The target is a nitroreductase from Eggerthellaceae.

Target sequence: MTEATESKTFLEMTRDRWSVRRFSDQQISAEHMDRILEAGRNAPSACNYQPQRILVLQSDEAIATVRGVTGWAFNAPTVLLVCSDLTESWKNPDGCDSAEVDATIALDHMMMEAWECGVGSTWVRGFDERVMRKAFNVPDTWKIVALMPMGYPSEQARPSRWHFKRKSNEDLYRFL

Starting minibinder: MSDEELRELINRTTFALDGIRAFLYERGNEEGMELANQAVDHVVNLQDADGQYDEELYEDLLRRIREQLAKE

Folding the sequences together gives this model.
């Protein structure tokens, strides 16, 4: 047991994490990126089909392109472009496709491991899908699910004033 | 101003600014695009726990954005 270590349980991280929208320009270390990628790789998916396909955008050119296709990149030094391969996802006979759910779960695992590493992030759904697809040559068989700008928070980063407003258990859960 | 009014203001204002950013980006005006991005950041950050409207900064950004648009 390390005496000075602030060991946090997963539950504690779910309480502490908040969406970061102000980032240092320092790039995420290779060690931290490897952990984040591993977390996404370990995510569950329907039938274990693992349809998530994620572009890790870090080069100056890629980041400049992202800033051209959305106003919500927040000057992050890294942006995940999260897609799901519709040809490999589990499909319910009634037409429901697990592709977006599975990629979202993988992204959530990555978001939580990023937080454990001290890497902040936010989810972005505001972008022109057609422009994004062309800019990064996203295959037609992939659904674009979200962007996740991420990086070390700047000293000015603060949680939203609404972050701590949680609905009650009675609002969210019903035991039957 | 209520929280819901502030959320709606932030949402509508950032969409308008993002439309300006997209226009400037499509025309290759990187300076204008960056100014619009800074304006989006300022408006989004109003939701921060210590978020404060900086009128001088925002009006300067809008003035400079207009100058870039005038070149197009």
């Amino acid at each position: 047991m390390t005496e000075a270590t602030e060991s946090k349980t997963f539950l504690e991280m779910t309480r502490d994490r908040w969406s970061v929208r102000r980032f240092s320009d320092q790039q995420i270390s290779a060690e931290h990126m490897d952990r984040i990628l591993e977390a996404g790789r370990n995510a569950p998916s329907a039938c274990n089909y693992q349809p998530q396909r994620i572009l890790v955008l870090q080069s100056d050119e890629a980041i400049a392109t992202v800033r051209g296709v959305t106003g919500w990149a927040f000057n992050a030094p890294t942006v995940l472009l999260v897609c799901s391969d519709l040809t490999e996802s589990w499909k319910n006979p009634d037409g429901c496709d697990s592709a977006e759910v599975d990629a979202t779960i993988a992204l959530d695992h990555m978001m939580m491991e990023a937080w454990e590493c001290g890497v902040g992030s936010t989810w972005v759904r505001g972008f022109d899908e057609r422009v994004m697809r062309k800019a990064f040559n996203v295959p037609d068989t992939w659904k674009i699910v979200a962007l996740m700008p991420m990086g070390y928070p700047s000293e000015q980063a603060r949680p939203s004033r609404w972050h701590f407003k949680r609905k009650s258990n009675e609002d969210l859960y019903r035991f039957l | 101003m209520s929280d819901e009014e502030l959320r709606e203001l932030i949402n509508r204002t950032t969409f308008a600014l993002d439309g300006i950013r997209a226009f400037l980006y499509e025309r290759g005006n990187e300076e204008g695009m960056e100014l619009a991005n800074q304006a989006v950041d300022h408006v989004v950050n109003l939701q921060d726990a210590d978020g404060q409207y900086d009128e001088e900064l925002y009006e300067d950004l809008l003035r400079r954005i207009r100058e870039q648009l005038a070149k197009e």

All the structures and effects described here are computed, with each predicted complex judged at its interface, and none is measured.

The first variant carries N45F, in the binder's second helix, where Asn45 rests against the target's Arg22. The edit is predicted to boost binding, and this variant becomes the parent. Phe45 keeps that contact and also reaches the target's Arg21 and Phe74. An aromatic ring probably suits the spot because it can lie against both arginine side chains and another ring.

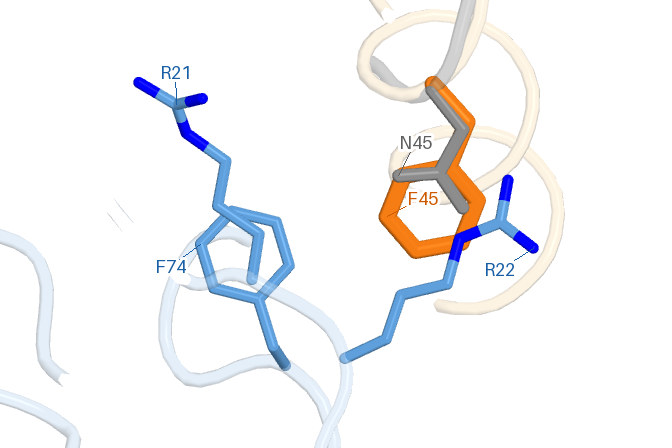
N45F with the target's Arg21, Arg22 and Phe74, showing the old side chain in gray, the new one in orange and target residues in blue. Dashes in these pictures mark polar contacts in a single prediction; the text counts only contacts that most of the models share.

Next, I10V shortens a first-helix residue that touches the target's Trp162, while D50R reverses the charge of a binder loop residue salt-bridged to the target's Arg158. Predicted binding is reduced. Neither new side chain holds a steady contact, and the binder's Gly51 loses its backbone hydrogen bond to the target's Arg161. The target's Phe74 now meets the binder's Asp41 instead of Phe45. Lost packing and charge repulsion are both plausible causes.

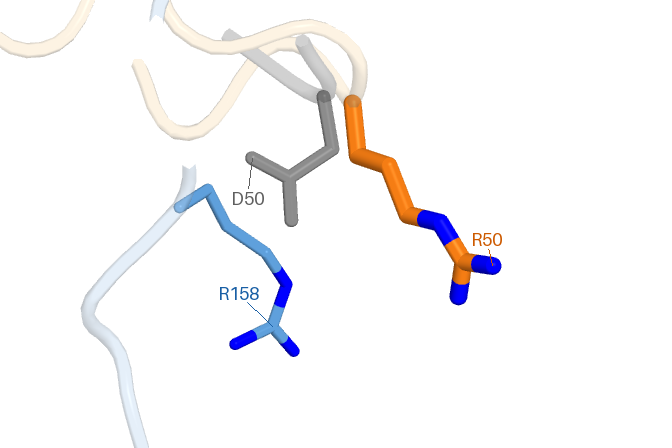
D50R beside the target's Arg158.

Q47K and A49I come together. The binder's Gln47, at the end of the second helix, hydrogen-bonds to the target's Ser160 and leans on Trp162. Its backbone pairs with that of the target's Arg161, as the backbone of binder Ala49 does with target Pro159. Predicted binding is essentially unchanged, so the parent stays. Both backbone bonds survive, and Ile49 adds packing against the target's Pro159, Arg161 and Phe164. Lys47, however, gives up Ser160 and brings positive charge near the target's Arg21, so gains and losses may cancel.

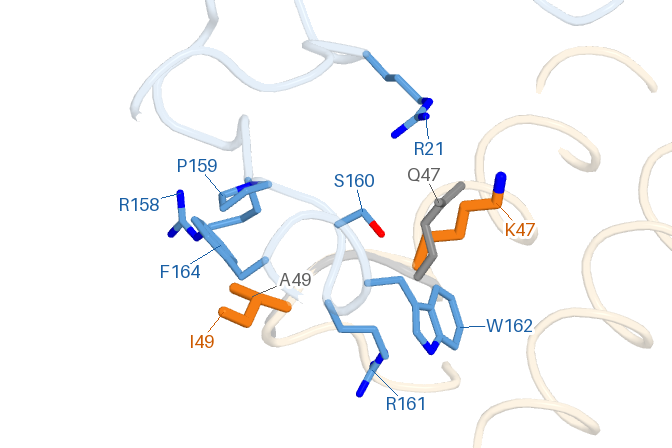
Q47K and A49I among the target's Arg21, Arg158, Pro159, Ser160, Arg161, Trp162 and Phe164.

A22R lengthens a residue in the binder's first helix that has no consistent contact with the target. It is predicted to be tolerated, without a gain, and is not kept. The new arginine forms a salt bridge with the target's Asp128 but also approaches its Arg130, whose like charge may offset the attraction.

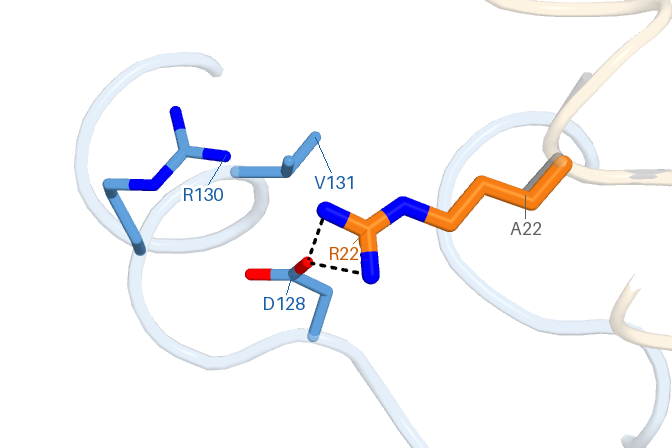
A22R with the target's Asp128, Arg130 and Val131.

D48N changes the binder loop just beyond the second helix. There Asp48 forms a salt bridge with the target's Arg22, lies against Arg158 and hydrogen-bonds through its backbone to Arg161. This variant is inferior by the score, and the prediction cannot place it reliably on the target. Asparagine is nearly the same shape as aspartate, which suggests that the negative charge is what matters among these arginines.

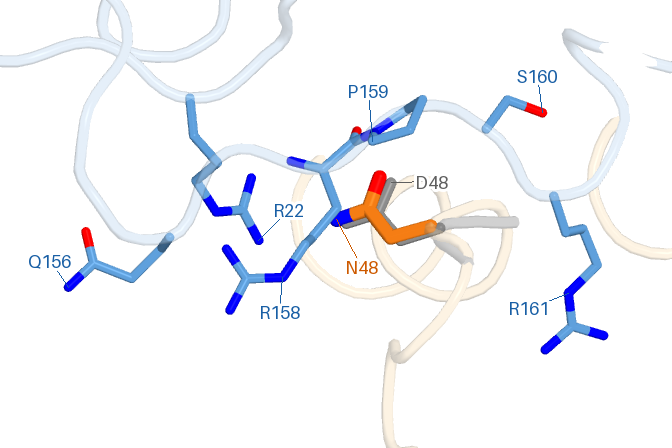
D48N with the target's Arg22, Gln156 and Arg158 through Arg161.

In the first helix, R21W replaces the binder's Arg21, which hydrogen-bonds to the backbone of the target's Gly68 and Val69 and contacts Thr70. The edit is predicted to diminish binding, and the docking becomes uncertain. Arginine's long, flexible arm can offer hydrogen bonds to the carbonyls at the end of a target helix, a job that a bulky indole probably cannot take over.

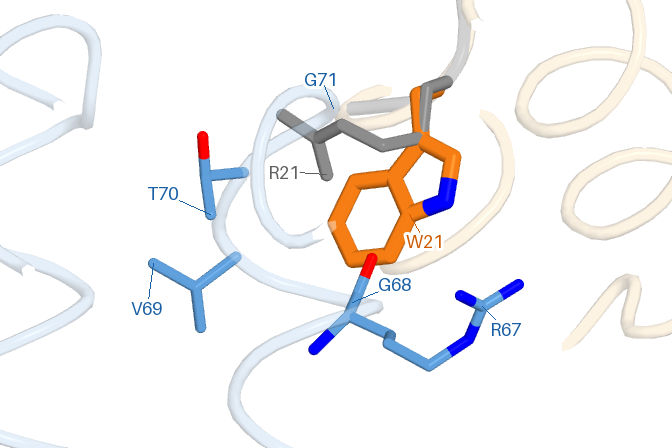
R21W laid onto the parent's pose, beside the target's Arg67 through Gly71.

D48T puts a small, branched hydroxyl side chain in place of the binder aspartate that pairs with the target's Arg22. It is predicted to be damaging, with no dependable binding mode. As with asparagine, polarity without charge seems insufficient here.

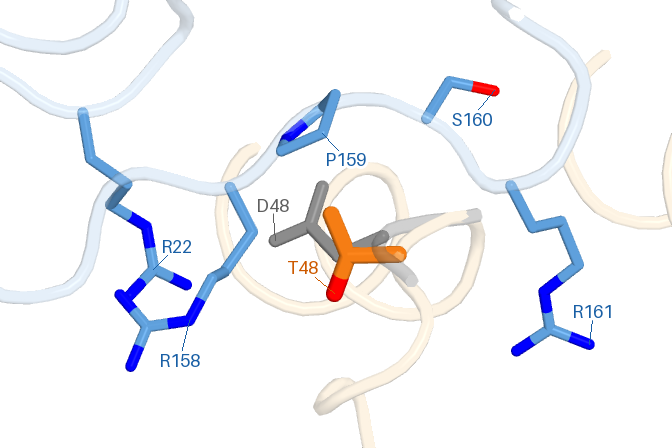
D48T with the target's Arg22 and Arg158 through Arg161.

The pair D3F and L46F adds rings to both binder helices. In the parent, Asp3 touches the target's Trp162, and Leu46 contributes a backbone hydrogen bond to the target's Arg161. Predicted binding is reduced, and the complex is too uncertain to read new contacts from. Either ring could disturb the fit against this target loop, and the two effects cannot be separated.

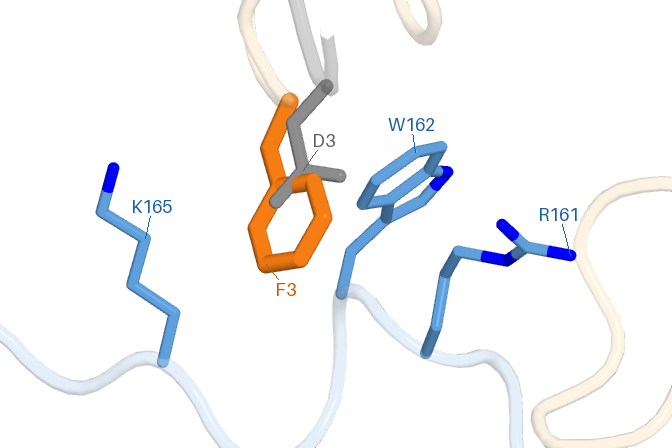
D3F near the target's Arg161, Trp162 and Lys165.

E34Q neutralizes a glutamate in the binder's second helix that forms a salt bridge with the target's Arg67. Predicted binding holds about level, and the parent is retained. Gln34 makes no lasting contact, so the bridge appears dispensable, perhaps because it is exposed to water at the rim of the interface.

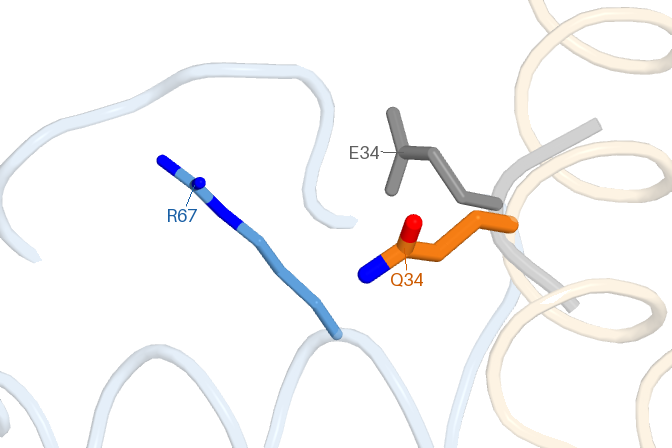
E34Q beside the target's Arg67.

L46D places a charge at the binder's Leu46, whose contact with the target is the backbone bond to Arg161. The edit is predicted to be severely damaging and leaves no reliable pose. The contacts alone do not explain this, since aspartate has the same backbone. Leucine may support the binder's own fold and so hold the neighbouring loop in position.

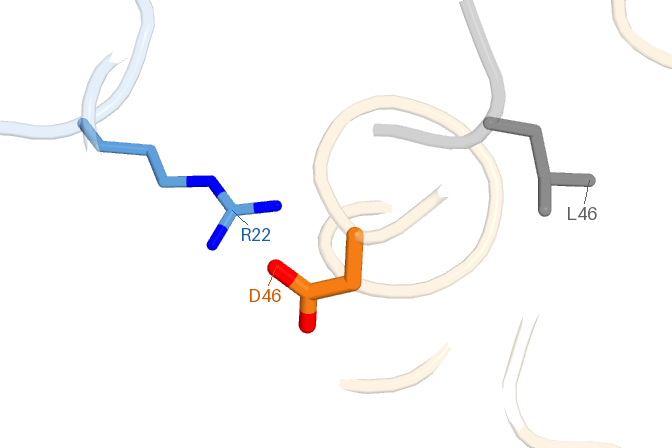
L46D laid onto the parent's pose, near the target's Arg22.

R21K is combined with D41N. The binder's Arg21 bonds to the backbone of target Gly68 and Val69, while Asp41, in the second helix, only grazes the target's Gly71 and Phe74. The variant is inferior by the score. Lys21 bonds to the backbone of target Arg67 and Gly68 instead, and Asn41 remains marginal. The binder's Asp18 loses the target's Trp72, although binder Val40 and Val44 gain contact with Gly71 and Trp72, respectively. Lysine may be an imperfect stand-in for arginine, but D41N could equally be responsible.

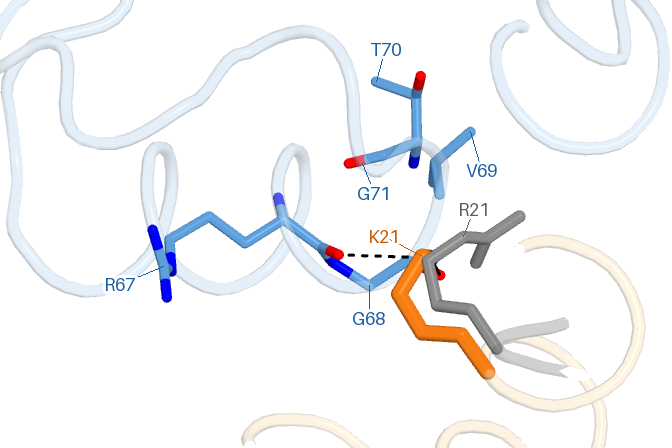
R21K with the target's Arg67 through Gly71.

D50L swaps the binder loop aspartate that pairs with the target's Arg158 for a hydrophobic residue. It is predicted to diminish binding sharply, and no trustworthy complex emerges. Together with the earlier variant containing D50R, this suggests that an acid is preferred here, for the salt bridge or for the shape of the loop.

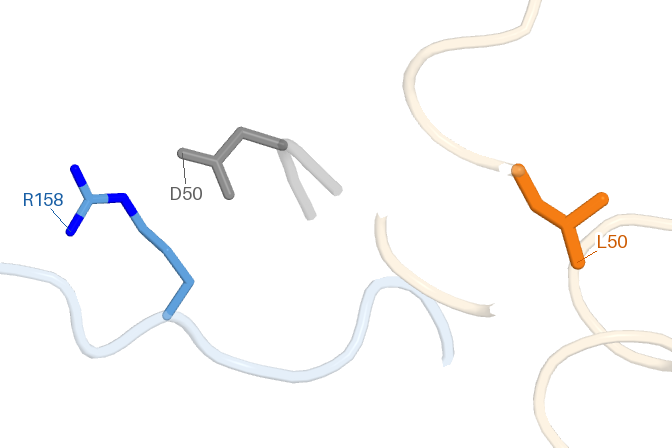
D50L laid onto the parent's pose, beside the target's Arg158.

V40M extends a side chain in the binder's second helix that only brushes the target's Gly71 and Trp72. The edit is predicted to be advantageous and joins N45F in the parent. Met40 now sits against both target residues. Its longer, flexible side chain probably fills space that valine leaves open beside the glycine and the indole ring.

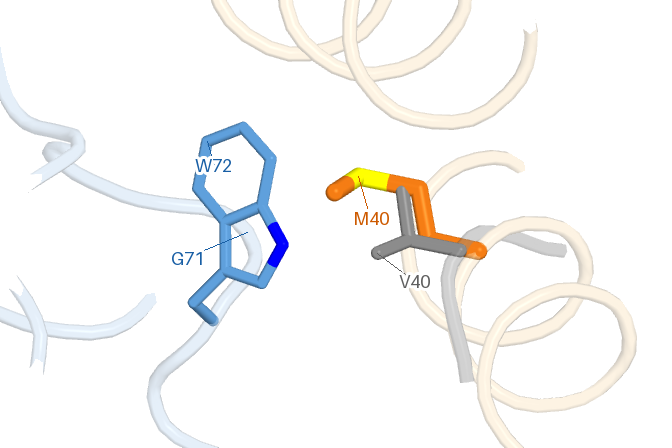
V40M with the target's Gly71 and Trp72.

L46Y and D48F put aromatic residues at two binder positions whose backbones bond to the target's Arg161, with Asp48 also bridging to the target's Arg22. Predicted binding is greatly reduced, and the binder's placement is unreliable. The blame cannot be divided, although the result fits the earlier losses at both positions.

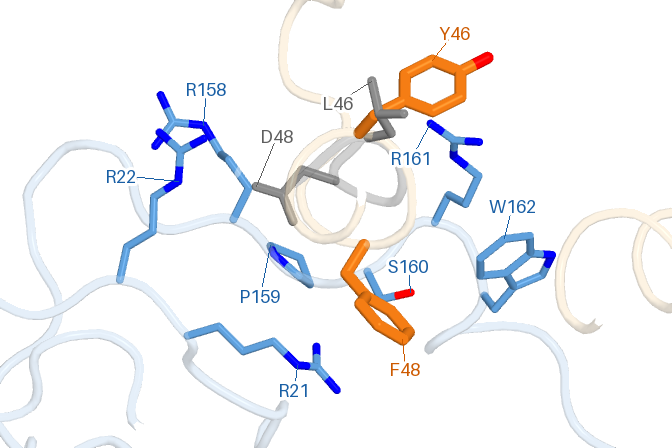
L46Y and D48F among the target's Arg21, Arg22 and Arg158 through Trp162.

V44I adds a methyl group to a second-helix residue that rests on the target's Phe74. This variant is superior by the score and becomes the parent. Ile44 keeps the same partner, while the binder's Arg21 gains contact with target Gly71 and its Thr14 loses target Trp72. A snugger hydrophobic fit is plausible, though the contacts do not clearly account for the gain.

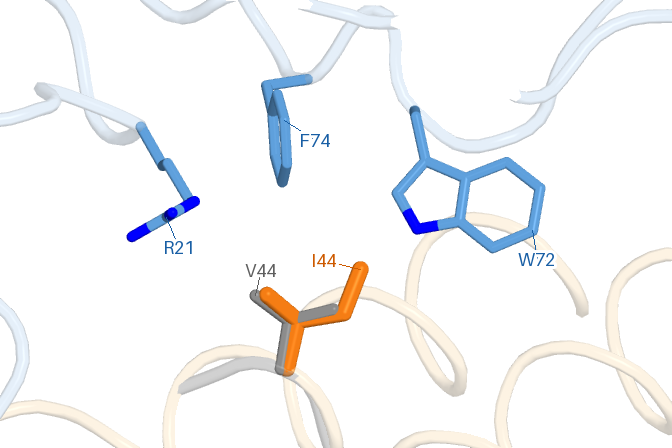
V44I with the target's Arg21, Trp72 and Phe74.

G51S gives a side chain to the binder loop glycine whose backbone hydrogen-bonds to the target's Arg161. The edit is predicted to be damaging. Ser51 still bonds to Arg161, but the backbone interaction is gone, and the binder's Arg21 slips away from target Gly71. Glycine may allow a turn that serine strains.

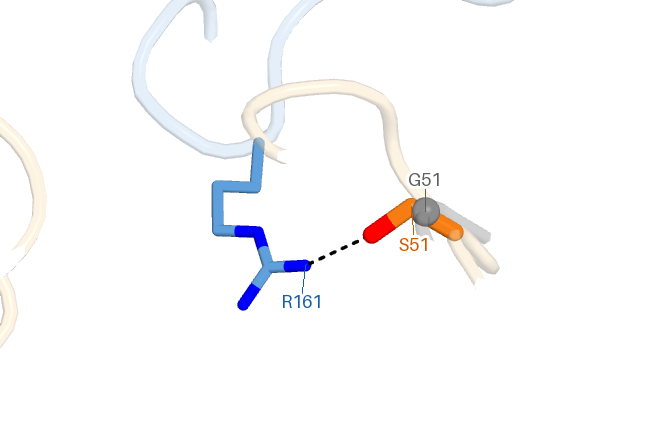
G51S beside the target's Arg161.

A22R returns, now with N37Q. The binder's Ala22 has no regular partner, and Asn37, in the second helix, only skims the target's Arg67, Thr70 and Gly71. Predicted binding is improved, and both edits are carried forward. Gln37 lies against Gly71 and hydrogen-bonds to its backbone, the binder's Arg22 bridges to target Asp128, and binder Thr14 regains target Trp72. Glutamine's extra reach is an appealing explanation, since A22R alone was neutral, but that was on a different parent and N37Q is never tested by itself.

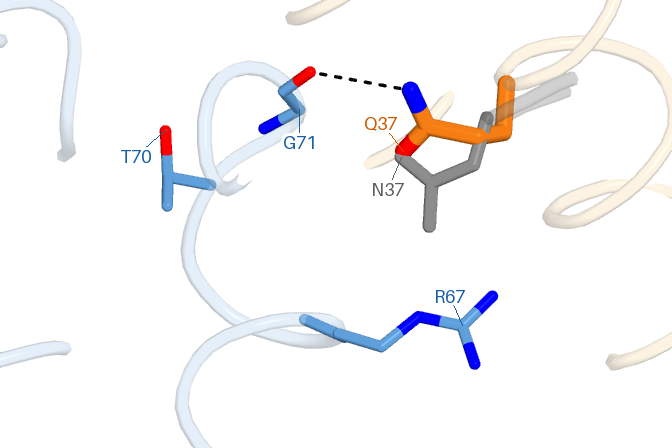
N37Q with the target's Arg67, Thr70 and Gly71.

F15I accompanies A49P. In the binder's first helix, Phe15 contacts the target's Trp72 and Gly126, while in its loop Ala49 makes the backbone bond to target Pro159. The pair is predicted to boost binding, and both edits are kept. Ile15 hardly reaches Trp72, and Pro49, lacking an amide hydrogen, gives up the backbone bond and takes over from binder Asp48 in leaning on target Arg158. The binder's Gln47 gains a hydrogen bond to target Ser160, its Arg21 loses the one to Val69, and its Glu26 comes near the like-charged target Asp128. These mixed changes do not explain the gain. Proline may stiffen the loop helpfully, but neither edit is isolated.

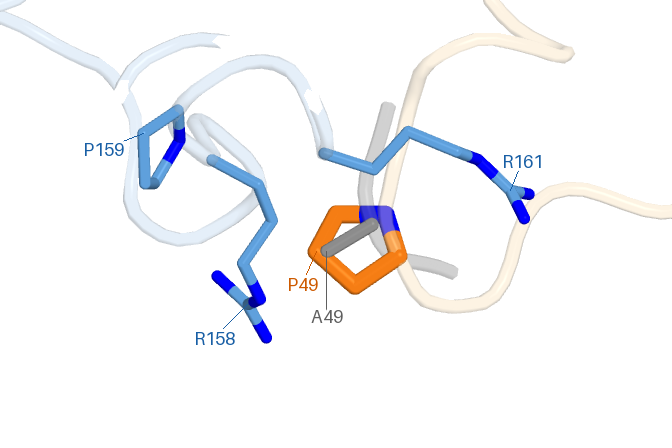
A49P with the target's Arg158, Pro159 and Arg161.

That variant is the best of the run, with a confidently modelled interface and predicted binding far better than the starting design's. It carries F15I, A22R, N37Q, V40M, V44I, N45F and A49P.

Final sequence: MSDEELRELINRTTIALDGIRRFLYERGNEEGMELAQQAMDHVIFLQDPDGQYDEELYEDLLRRIREQLAKE

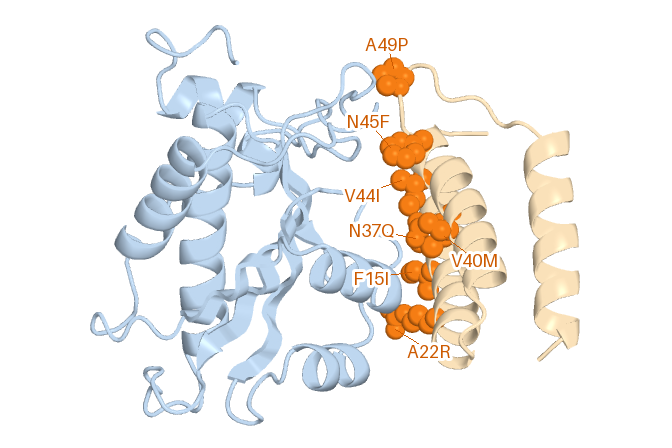
The final complex, with the target in pale blue, the binder in pale orange and the side chains that differ from the start as orange spheres.

For this target, the predictions favor a binder that covers Gly71, Trp72 and Phe74 with well-fitted hydrophobic side chains: methionine at binder position 40, isoleucine at 44 and phenylalanine at 45. Alongside these, they favor long hydrogen-bond donors that reach the target's backbone from Arg67 to Gly71, namely arginine at binder position 21 and probably glutamine at 37. The binder's Asp18 also bonds to this stretch, and the start of its first helix covers the target's Trp162.

Facing the target's Arg22 and its loop from Arg158 to Trp162, the predictions favor an acidic binder loop with its backbone bonds to Arg161 intact. That means keeping Leu46, Asp48, Asp50 and Gly51, even though the last two show no steady target contact in the final model. Binder position 49 is more permissive, and the salt bridges from positions 22 and 34 appear to matter little on their own. The changes to avoid are removing the charge at binder position 48 or 50, putting an acid or probably a ring at 46, adding a side chain at 51, and trading the arginine at 21 for a bulky aromatic.